Interviewer: The target is an Smr domain-containing protein from Mycoplasmatota: MNFDYSFSIDLHGQDTTEATASVLNALFSFEQNRNYEFFDIITGNGSGALKFVVLDLLEKERYNYRFLNQSQSAIRVFKRFKRHFD

The starting binder is a nanobody, numbered sequentially rather than by an antibody scheme: QLQLQESGPGLVKPSETLSLTCTVSGGSISGSISIWGWIRQPPGKGLEWIGHIIVSYSANYNPSLENRVTISVDTSKNQFSLKLSSVTAADTAVYYCARRGYGSGSGGLFDYRGQGTLVTVSS

This is the structural model for those sequences.
């Protein structure tokens, strides 16, 4: 059995539609497994289109996140808090 | 308003294929990127995720079922389906189709669910 508390997905080379599907699948897996505390999304340093799509989706799904690097090409996503602050 | 309704035989013989269809109304299955899934609840047990599909992308299945399950979409009929092959009594459950849309802000795996249909595997 895997005891990891995190995972990552890499969106390099994906278009924005592929990236949206990848992030939705990752969020589903993240919520299905209570052992994960966070996961990471690698968007790369391209045109910024992938970053924009990812952030828009995370904000609309009300996930907390932070950037792992100054270029903002790696995003850490955390479990959602209870929605009394929403 | 979005509504999901399961349909299919309520009784399936062992070793045969369980086949269910989910008809979606009040919204388009292909109109926005969403997760369309199947879950089940065997008698006296909790909910079990069977699998899901994002339209125009590959399906994802529960590893314990993946060799026996296929989920497919018919966008022209606004439907998606479940086929579970080689059934046994352990596959007796209430089966639900479900959706998760992006941007709902809800917790959990799915934000809409059908009423459910009991499928009994018996000779």
């Amino acid at each position: 059995m895997n005891f990891d508390y995190s995972f990552s997905i890499d969106l390099h080379g994906q278009d924005t539609t592929e990236a949206t599907a990848s992030v939705l699948n990752a969020l589903f897996s993240f919520e299905q497994n209570r052992n994960y505390e966070f996961f990471d999304i690698i968007t790369g340093n391209g045109s910024g289109a992938l970053k924009f799509v990812v952030l828009d989706l995370l904000e609309k799904e009300r996930y907390n996140y932070r950037f792992l690097n100054q270029s903002q090409s790696a995003i850490r996503v955390f479990k959602r808090f209870k929605r009394h602050f929403d | 308003q979005l509504q999901l309704q399961e349909s299919g035989p309520g009784l399936v013989k062992p070793s045969e294929t369980l086949s269910l269809t989910c008809t979606v109304s009040g919204g388009s299955i292909s109109g926005s990127i969403s997760i369309w899934g199947w879950i089940r609840q065997p008698p006296g047990k909790g909910l079990e995720w069977i699998g899901h599909i994002i339209v125009s992308y590959s399906a994802n299945y529960n590893p314990s079922l993946e060799n026996r399950v296929t989920i497919s979409v018919d966008t022209s009929k606004n439907q998606f389906s479940l086929k579970l092959s080689s059934v046994t009594a352990a596959d007796t459950a209430v089966y639900y189709c479900a959706r998760r849309g992006y941007g709902s802000g809800s917790g959990g795996l799915f934000d809409y669910r059908g009423q459910g249909t009991l499928v009994t595997v018996s000779s």

Where do they meet?

Designer: Mainly on the target's helices. Binder Ile33 and Ile35 in CDR1 lie against target Leu24, while binder Ile35, Trp49, His52, Leu109 and Phe110 surround target Phe28. Target Asn25 and Glu61 provide polar contacts. All structures and outcomes here are computed, and none is confirmed by experiment.

Interviewer: Does binding rise in the first trial, Gly108Ser in CDR3?

Designer: No, predicted binding stays about flat. Neither residue holds a lasting contact with the target, and the starting design remains the running best.

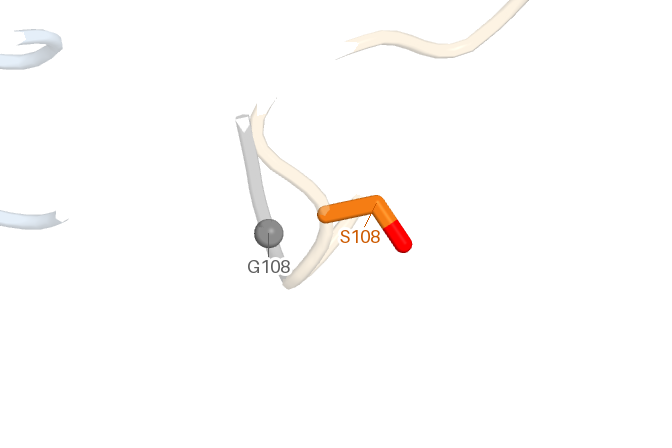
Gly108Ser, with no target residue near enough to draw; close-ups show old side chains in gray, new ones in orange and target residues in blue. Each close-up shows one of several predicted models, with close polar atoms joined by dashes; a bond that most other predictions lack is treated as absent in the text.

Interviewer: How does Ile35Arg compare with the running best?

Designer: Its predicted affinity falls short. Isoleucine sits against target Leu24 and Phe28, a greasy patch that probably suits a charged side chain poorly. The variant cannot be placed reliably, so its contacts are unknown.

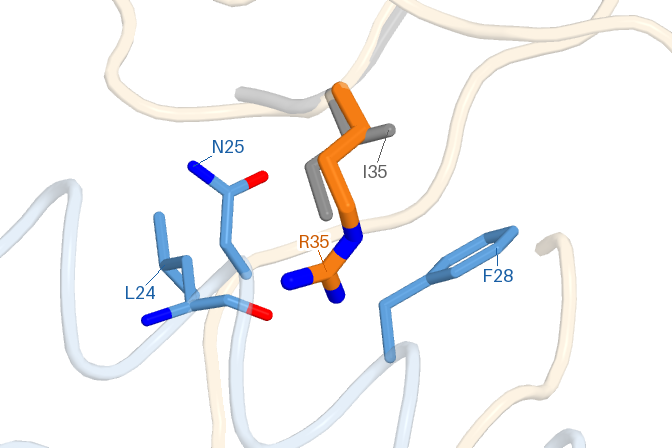
Ile35Arg, overlaid on the earlier pose, beside target Leu24, Asn25 and Phe28.

Interviewer: What do you predict for His52Leu, Tyr57Asn, Arg100Gln and Leu109Tyr together?

Designer: Probably weaker engagement, with no dependable pose. Leucine cannot reproduce binder His52's hydrogen bond to target Asn25, nor glutamine binder Arg100's salt bridge to target Glu61. Packing residues change at binder positions 57 and 109 too, so the blame cannot be assigned.

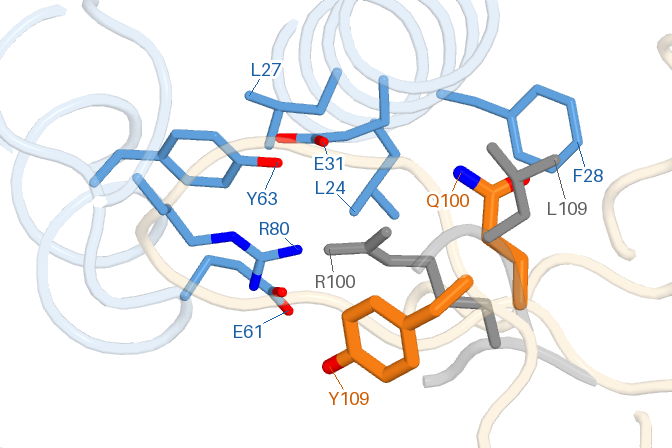
Leu109Tyr and Arg100Gln, overlaid on the earlier pose, near target Phe28, Glu31 and Glu61.

Interviewer: Is Ile35Phe with Leu109Tyr an improvement or a regression?

Designer: A predicted regression. Both original side chains touch target Phe28, and larger rings might crowd it, though the variant's placement is too uncertain to show that.

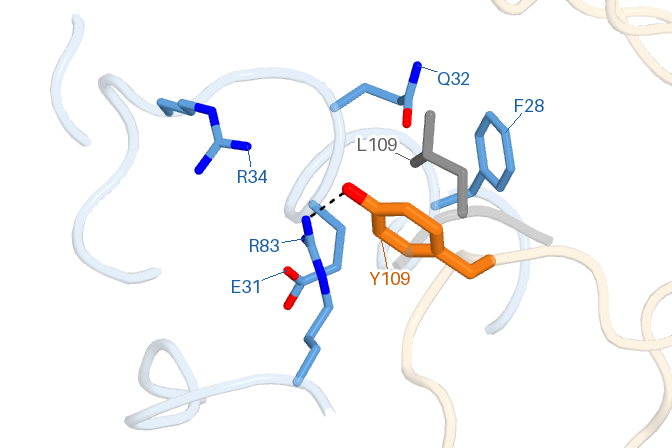
Leu109Tyr with target Phe28, Glu31 and Gln32.

Interviewer: Describe the affinity change from His52Phe, Ser106Asn, Gly107Ala and Leu109Thr.

Designer: Predicted affinity falls, and no clear pose emerges. Phenylalanine cannot make histidine's bond to target Asn25, and threonine offers less nonpolar surface than leucine to target Phe28. Either could matter, as could the other replacements, both near target Arg80.

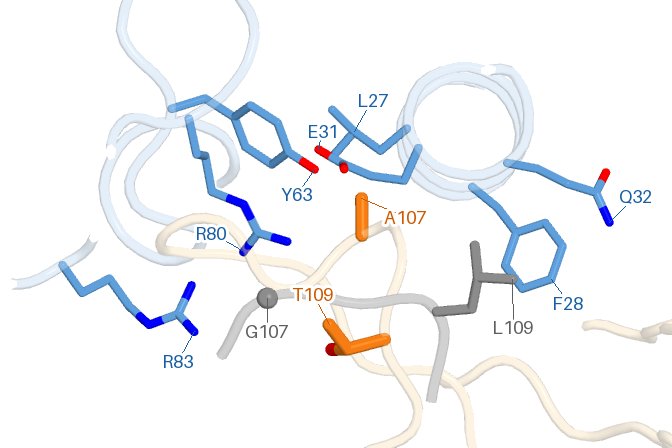
Gly107Ala and Leu109Thr, overlaid on the earlier pose, near target Phe28, Glu31 and Arg80.

Interviewer: Does binding rise with Ser106Asn alone?

Designer: No, it is predicted to stay about level. Serine's backbone hydrogen bond to target Arg80 gives way to glancing contact with target Glu61 and Arg80, suggesting that bond contributes little. The starting design still stands.

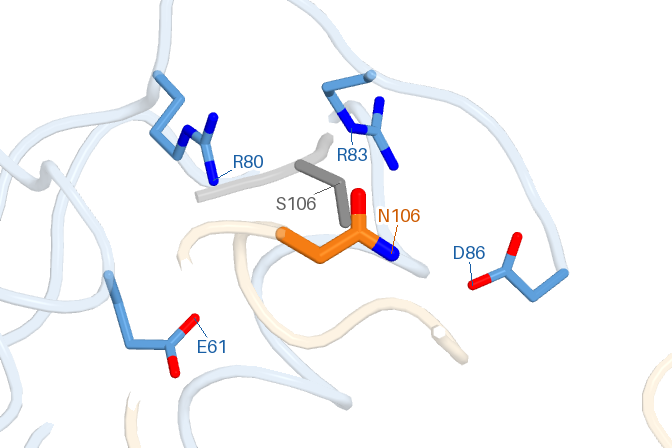
Ser106Asn with target Glu61, Arg80, Arg83 and Asp86.

Interviewer: How does Ser56Gly with Gly108Ser compare with the running best?

Designer: It outperforms it in predicted affinity, and both replacements carry forward. Binder Ser108 now rests against target Asp86 and hydrogen-bonds to it, while position 56 in CDR2 has no lasting contact before or after. Since Gly108Ser alone was neutral, Ser56Gly seems to matter, by itself or in combination, perhaps by letting its loop settle differently.

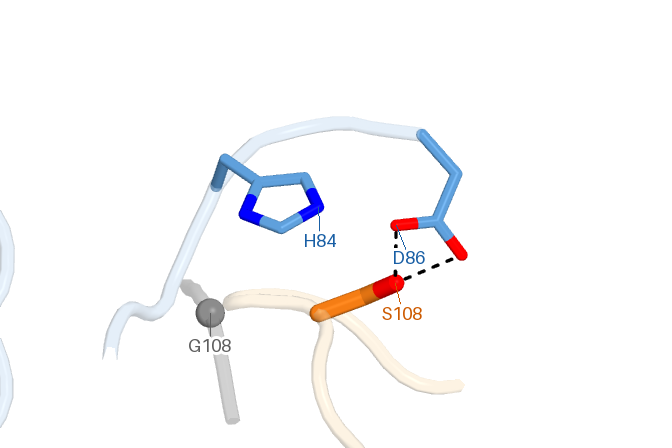
Gly108Ser with target His84 and Asp86.

Interviewer: Predict the consequence of Tyr102Val in CDR3.

Designer: Probably stronger engagement, and this becomes the running best. Going into this trial, the tyrosine hydrogen-bonds to target Asp56 and leans on Leu57 and Lys60. Valine gives up the bond, keeps that packing and adds target Leu24. A compact nonpolar side chain apparently fits these leucines better.

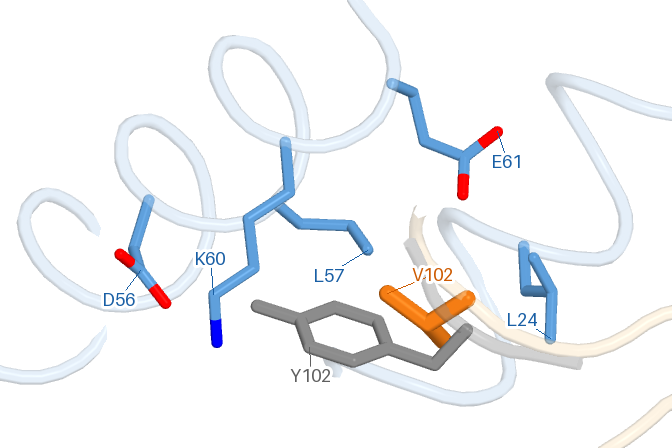
Tyr102Val with target Leu24, Asp56, Leu57 and Lys60.

Interviewer: Is Gly105Arg with Leu109Phe a step forward or back?

Designer: A step back in predicted binding. Where glycine only grazed the target, arginine brings positive charge close to target Arg62. Phenylalanine keeps leucine's contacts with target Phe28 and Glu31 but loses Gln32 and Phe85. Repulsion, poorer packing or both could be responsible.

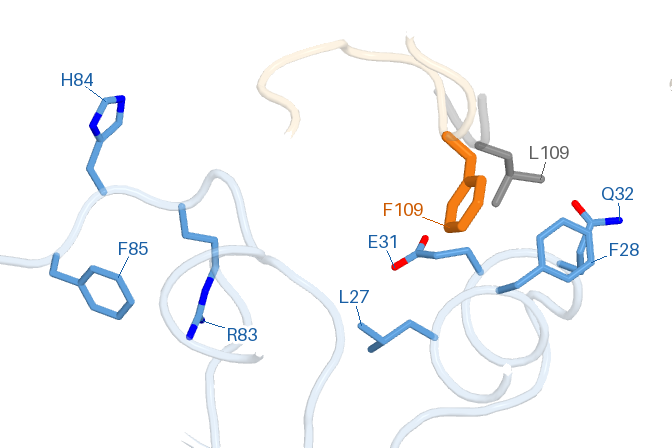
Leu109Phe with target Phe28, Glu31, Gln32 and Phe85.

Interviewer: What happens to affinity with Ile35Tyr?

Designer: Predicted affinity falls sharply. Tyrosine still touches target Leu24 and Phe28, and even adds a hydrogen bond to the Leu24 backbone, but binder Val102 loses target Leu57. The ring may disturb neighbouring packing, although the contacts hardly explain so large a drop.

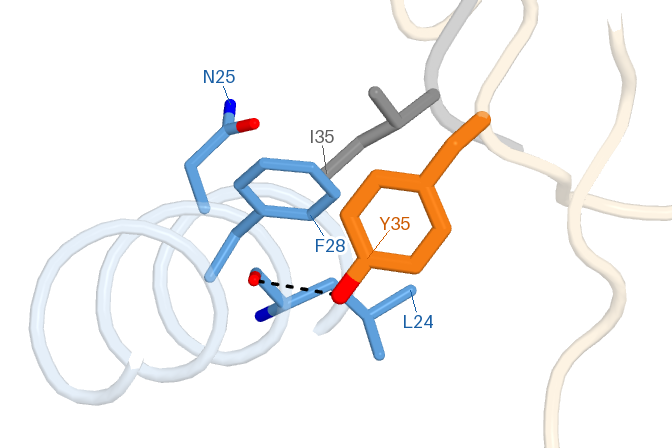
Ile35Tyr with target Leu24, Asn25 and Phe28.

Interviewer: Does binding rise after Ile33Tyr and Ser104Trp?

Designer: No, predicted binding falls steeply. Beforehand, binder Ile33 rests on target Thr20 and binder Ser104 only brushes target Glu61. The big rings may not fit, but there is no trustworthy pose to check, and their effects cannot be separated.

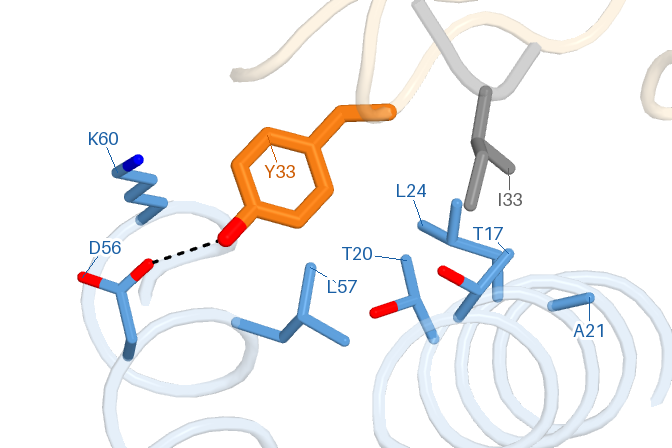
Ile33Tyr with target Thr17, Thr20, Ala21 and Leu24.

Interviewer: How does Ser108Asn measure up to the running best?

Designer: It matches it closely in predicted affinity, so serine stays. Asparagine loses serine's packing against target Asp86 and the hydrogen bond to that residue's backbone, which suggests those contacts are dispensable.

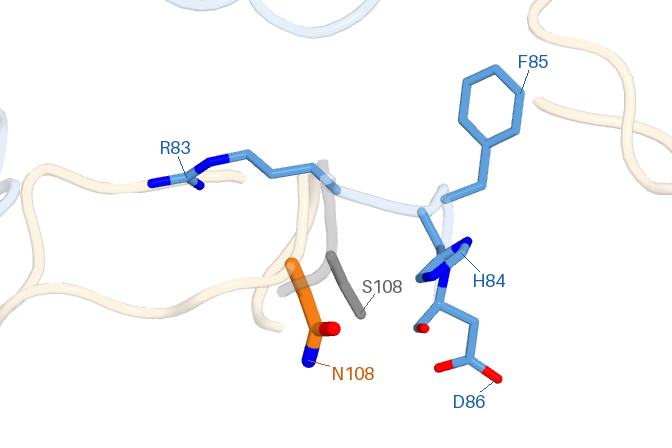
Ser108Asn with target His84, Phe85 and Asp86.

Interviewer: What should follow from Ile35Asp with Tyr57Phe?

Designer: Probably much weaker engagement, with the binder's placement unresolved. Burying aspartate against target Leu24 and Phe28 would plausibly be costly. However, binder Tyr57, which lies on target Glu18 and Ala21, loses its hydroxyl in the same trial, so neither effect is isolated.

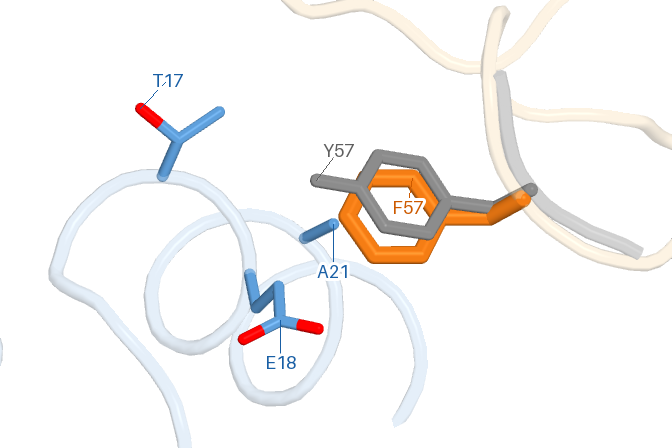
Tyr57Phe, overlaid on the earlier pose, beside target Thr17, Glu18 and Ala21.

Interviewer: Are Ser32Gly, Ile35Leu, Gly105Gln and Gly107Arg together an improvement or a regression?

Designer: A predicted improvement, and all carry forward. Binder Leu35 preserves the packing against target Leu24 and Phe28, while binder position 32 still has no stable contact. The CDR3 glycines only skimmed the target. Now binder Gln105 bonds through its backbone to target Arg62, and binder Arg107 lies against target Phe81 and pairs backbone to backbone with target His84.

Hydrogen bonds also form from binder Asn60 to target Asn25, and from the backbone of binder Ser104 to target Arg62. A better seated CDR3 is a reasonable inference, but no single replacement earns the credit.

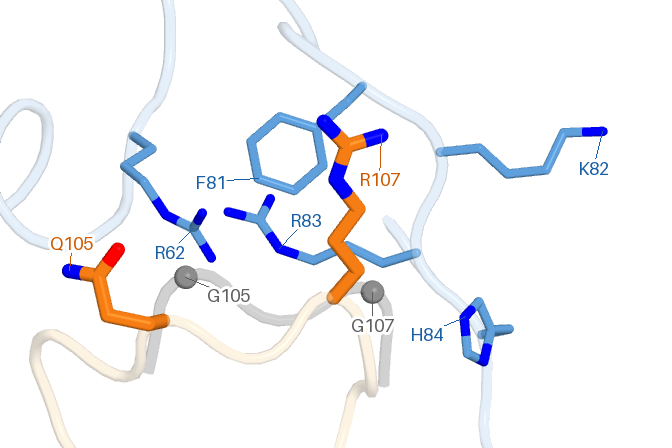
Gly107Arg and Gly105Gln with target Arg62, Phe81 and His84.

Interviewer: Describe the effect of Tyr57Pro, Gly103Asp, Ser104Asn and Arg107Tyr.

Designer: Predicted affinity drops a long way, leaving no credible pose. Binder Gly103 bonds through its backbone to target Glu61, so aspartate there might be repelled. Proline could distort CDR2, and the other replacements alter residues that hold target Arg62, Phe81 and His84. Any of them might contribute.

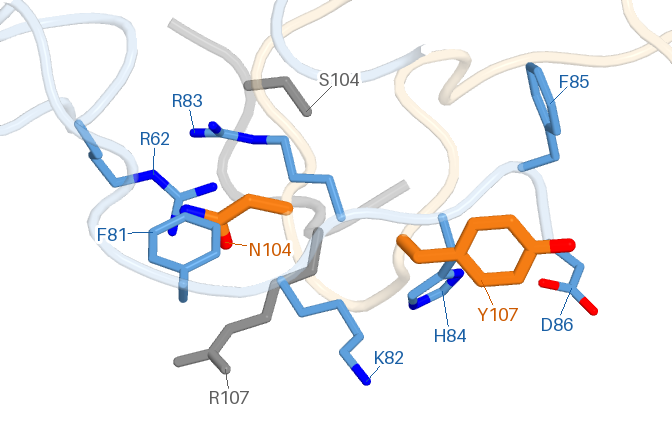
Arg107Tyr and Ser104Asn, overlaid on the earlier pose, near target Arg62, Phe81 and His84.

Interviewer: Does binding rise after Arg107Phe?

Designer: No, it is predicted to fall heavily. Phenylalanine settles against target Arg80, giving up arginine's contacts with Phe81 and His84. Binder framework residues Leu47 and Trp49 lose target Phe85, and binder Arg100 sits near target Arg80 instead of Arg83. New hydrogen bonds from binder Gln105 and Ser106 apparently cannot offset this rearrangement around the target's tail.

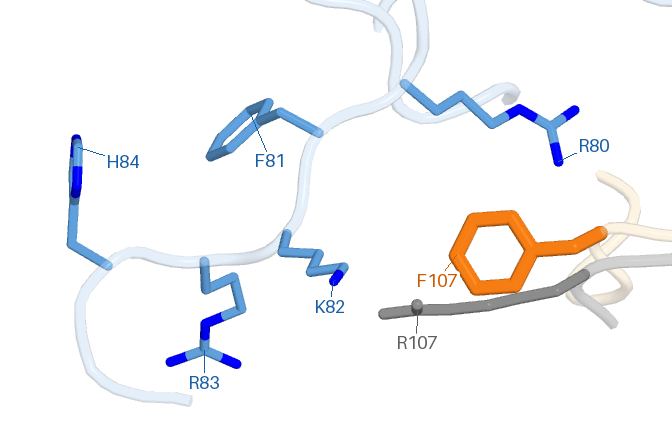
Arg107Phe with target Arg80, Phe81 and His84.

Interviewer: Which design is best overall?

Designer: The one carrying Ser32Gly, Ile35Leu, Ser56Gly, Tyr102Val, Gly105Gln, Gly107Arg and Gly108Ser. Its interface is modelled with confidence, and its predicted binding is far better than the starting design's. Its sequence is: QLQLQESGPGLVKPSETLSLTCTVSGGSISGGISLWGWIRQPPGKGLEWIGHIIVGYSANYNPSLENRVTISVDTSKNQFSLKLSSVTAADTAVYYCARRGVGSQSRSLFDYRGQGTLVTVSS

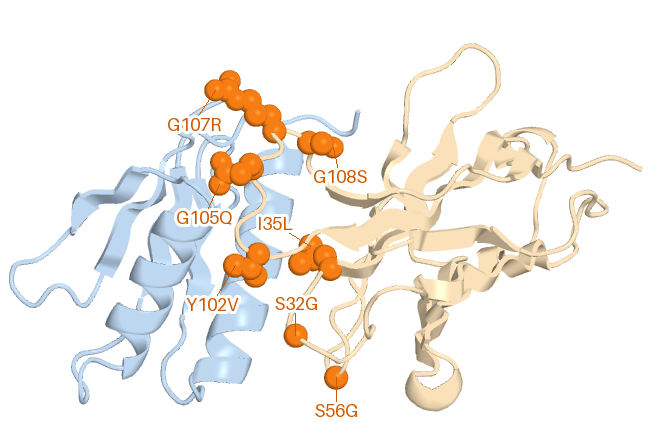
The whole final complex, with the target pale blue, the binder pale orange and side chains that differ from the start as orange spheres.

Interviewer: What does this target want from a binder?

Designer: The predictions favor nonpolar cover over target Leu24 and Phe28: leucine or isoleucine at binder position 35, valine at 102 and leucine at 109, beside the rings of Trp49 and Phe110. Around that core, the best design keeps binder His52 and Asn60 bonded to target Asn25, and binder Arg100 paired with target Glu61, though none is tested alone.

They also favor a CDR3 whose backbone meets target Glu61, Arg62 and His84, with arginine rather than an aromatic ring at binder position 107, and a framework that cradles target Phe85. Binder positions 106 and 108 tolerate the small polar replacements tried. The predictions argue against charged or aromatic residues at position 35 and, less firmly because those replacements came in groups, against rings at 109, arginine at 105 and aspartate at 103.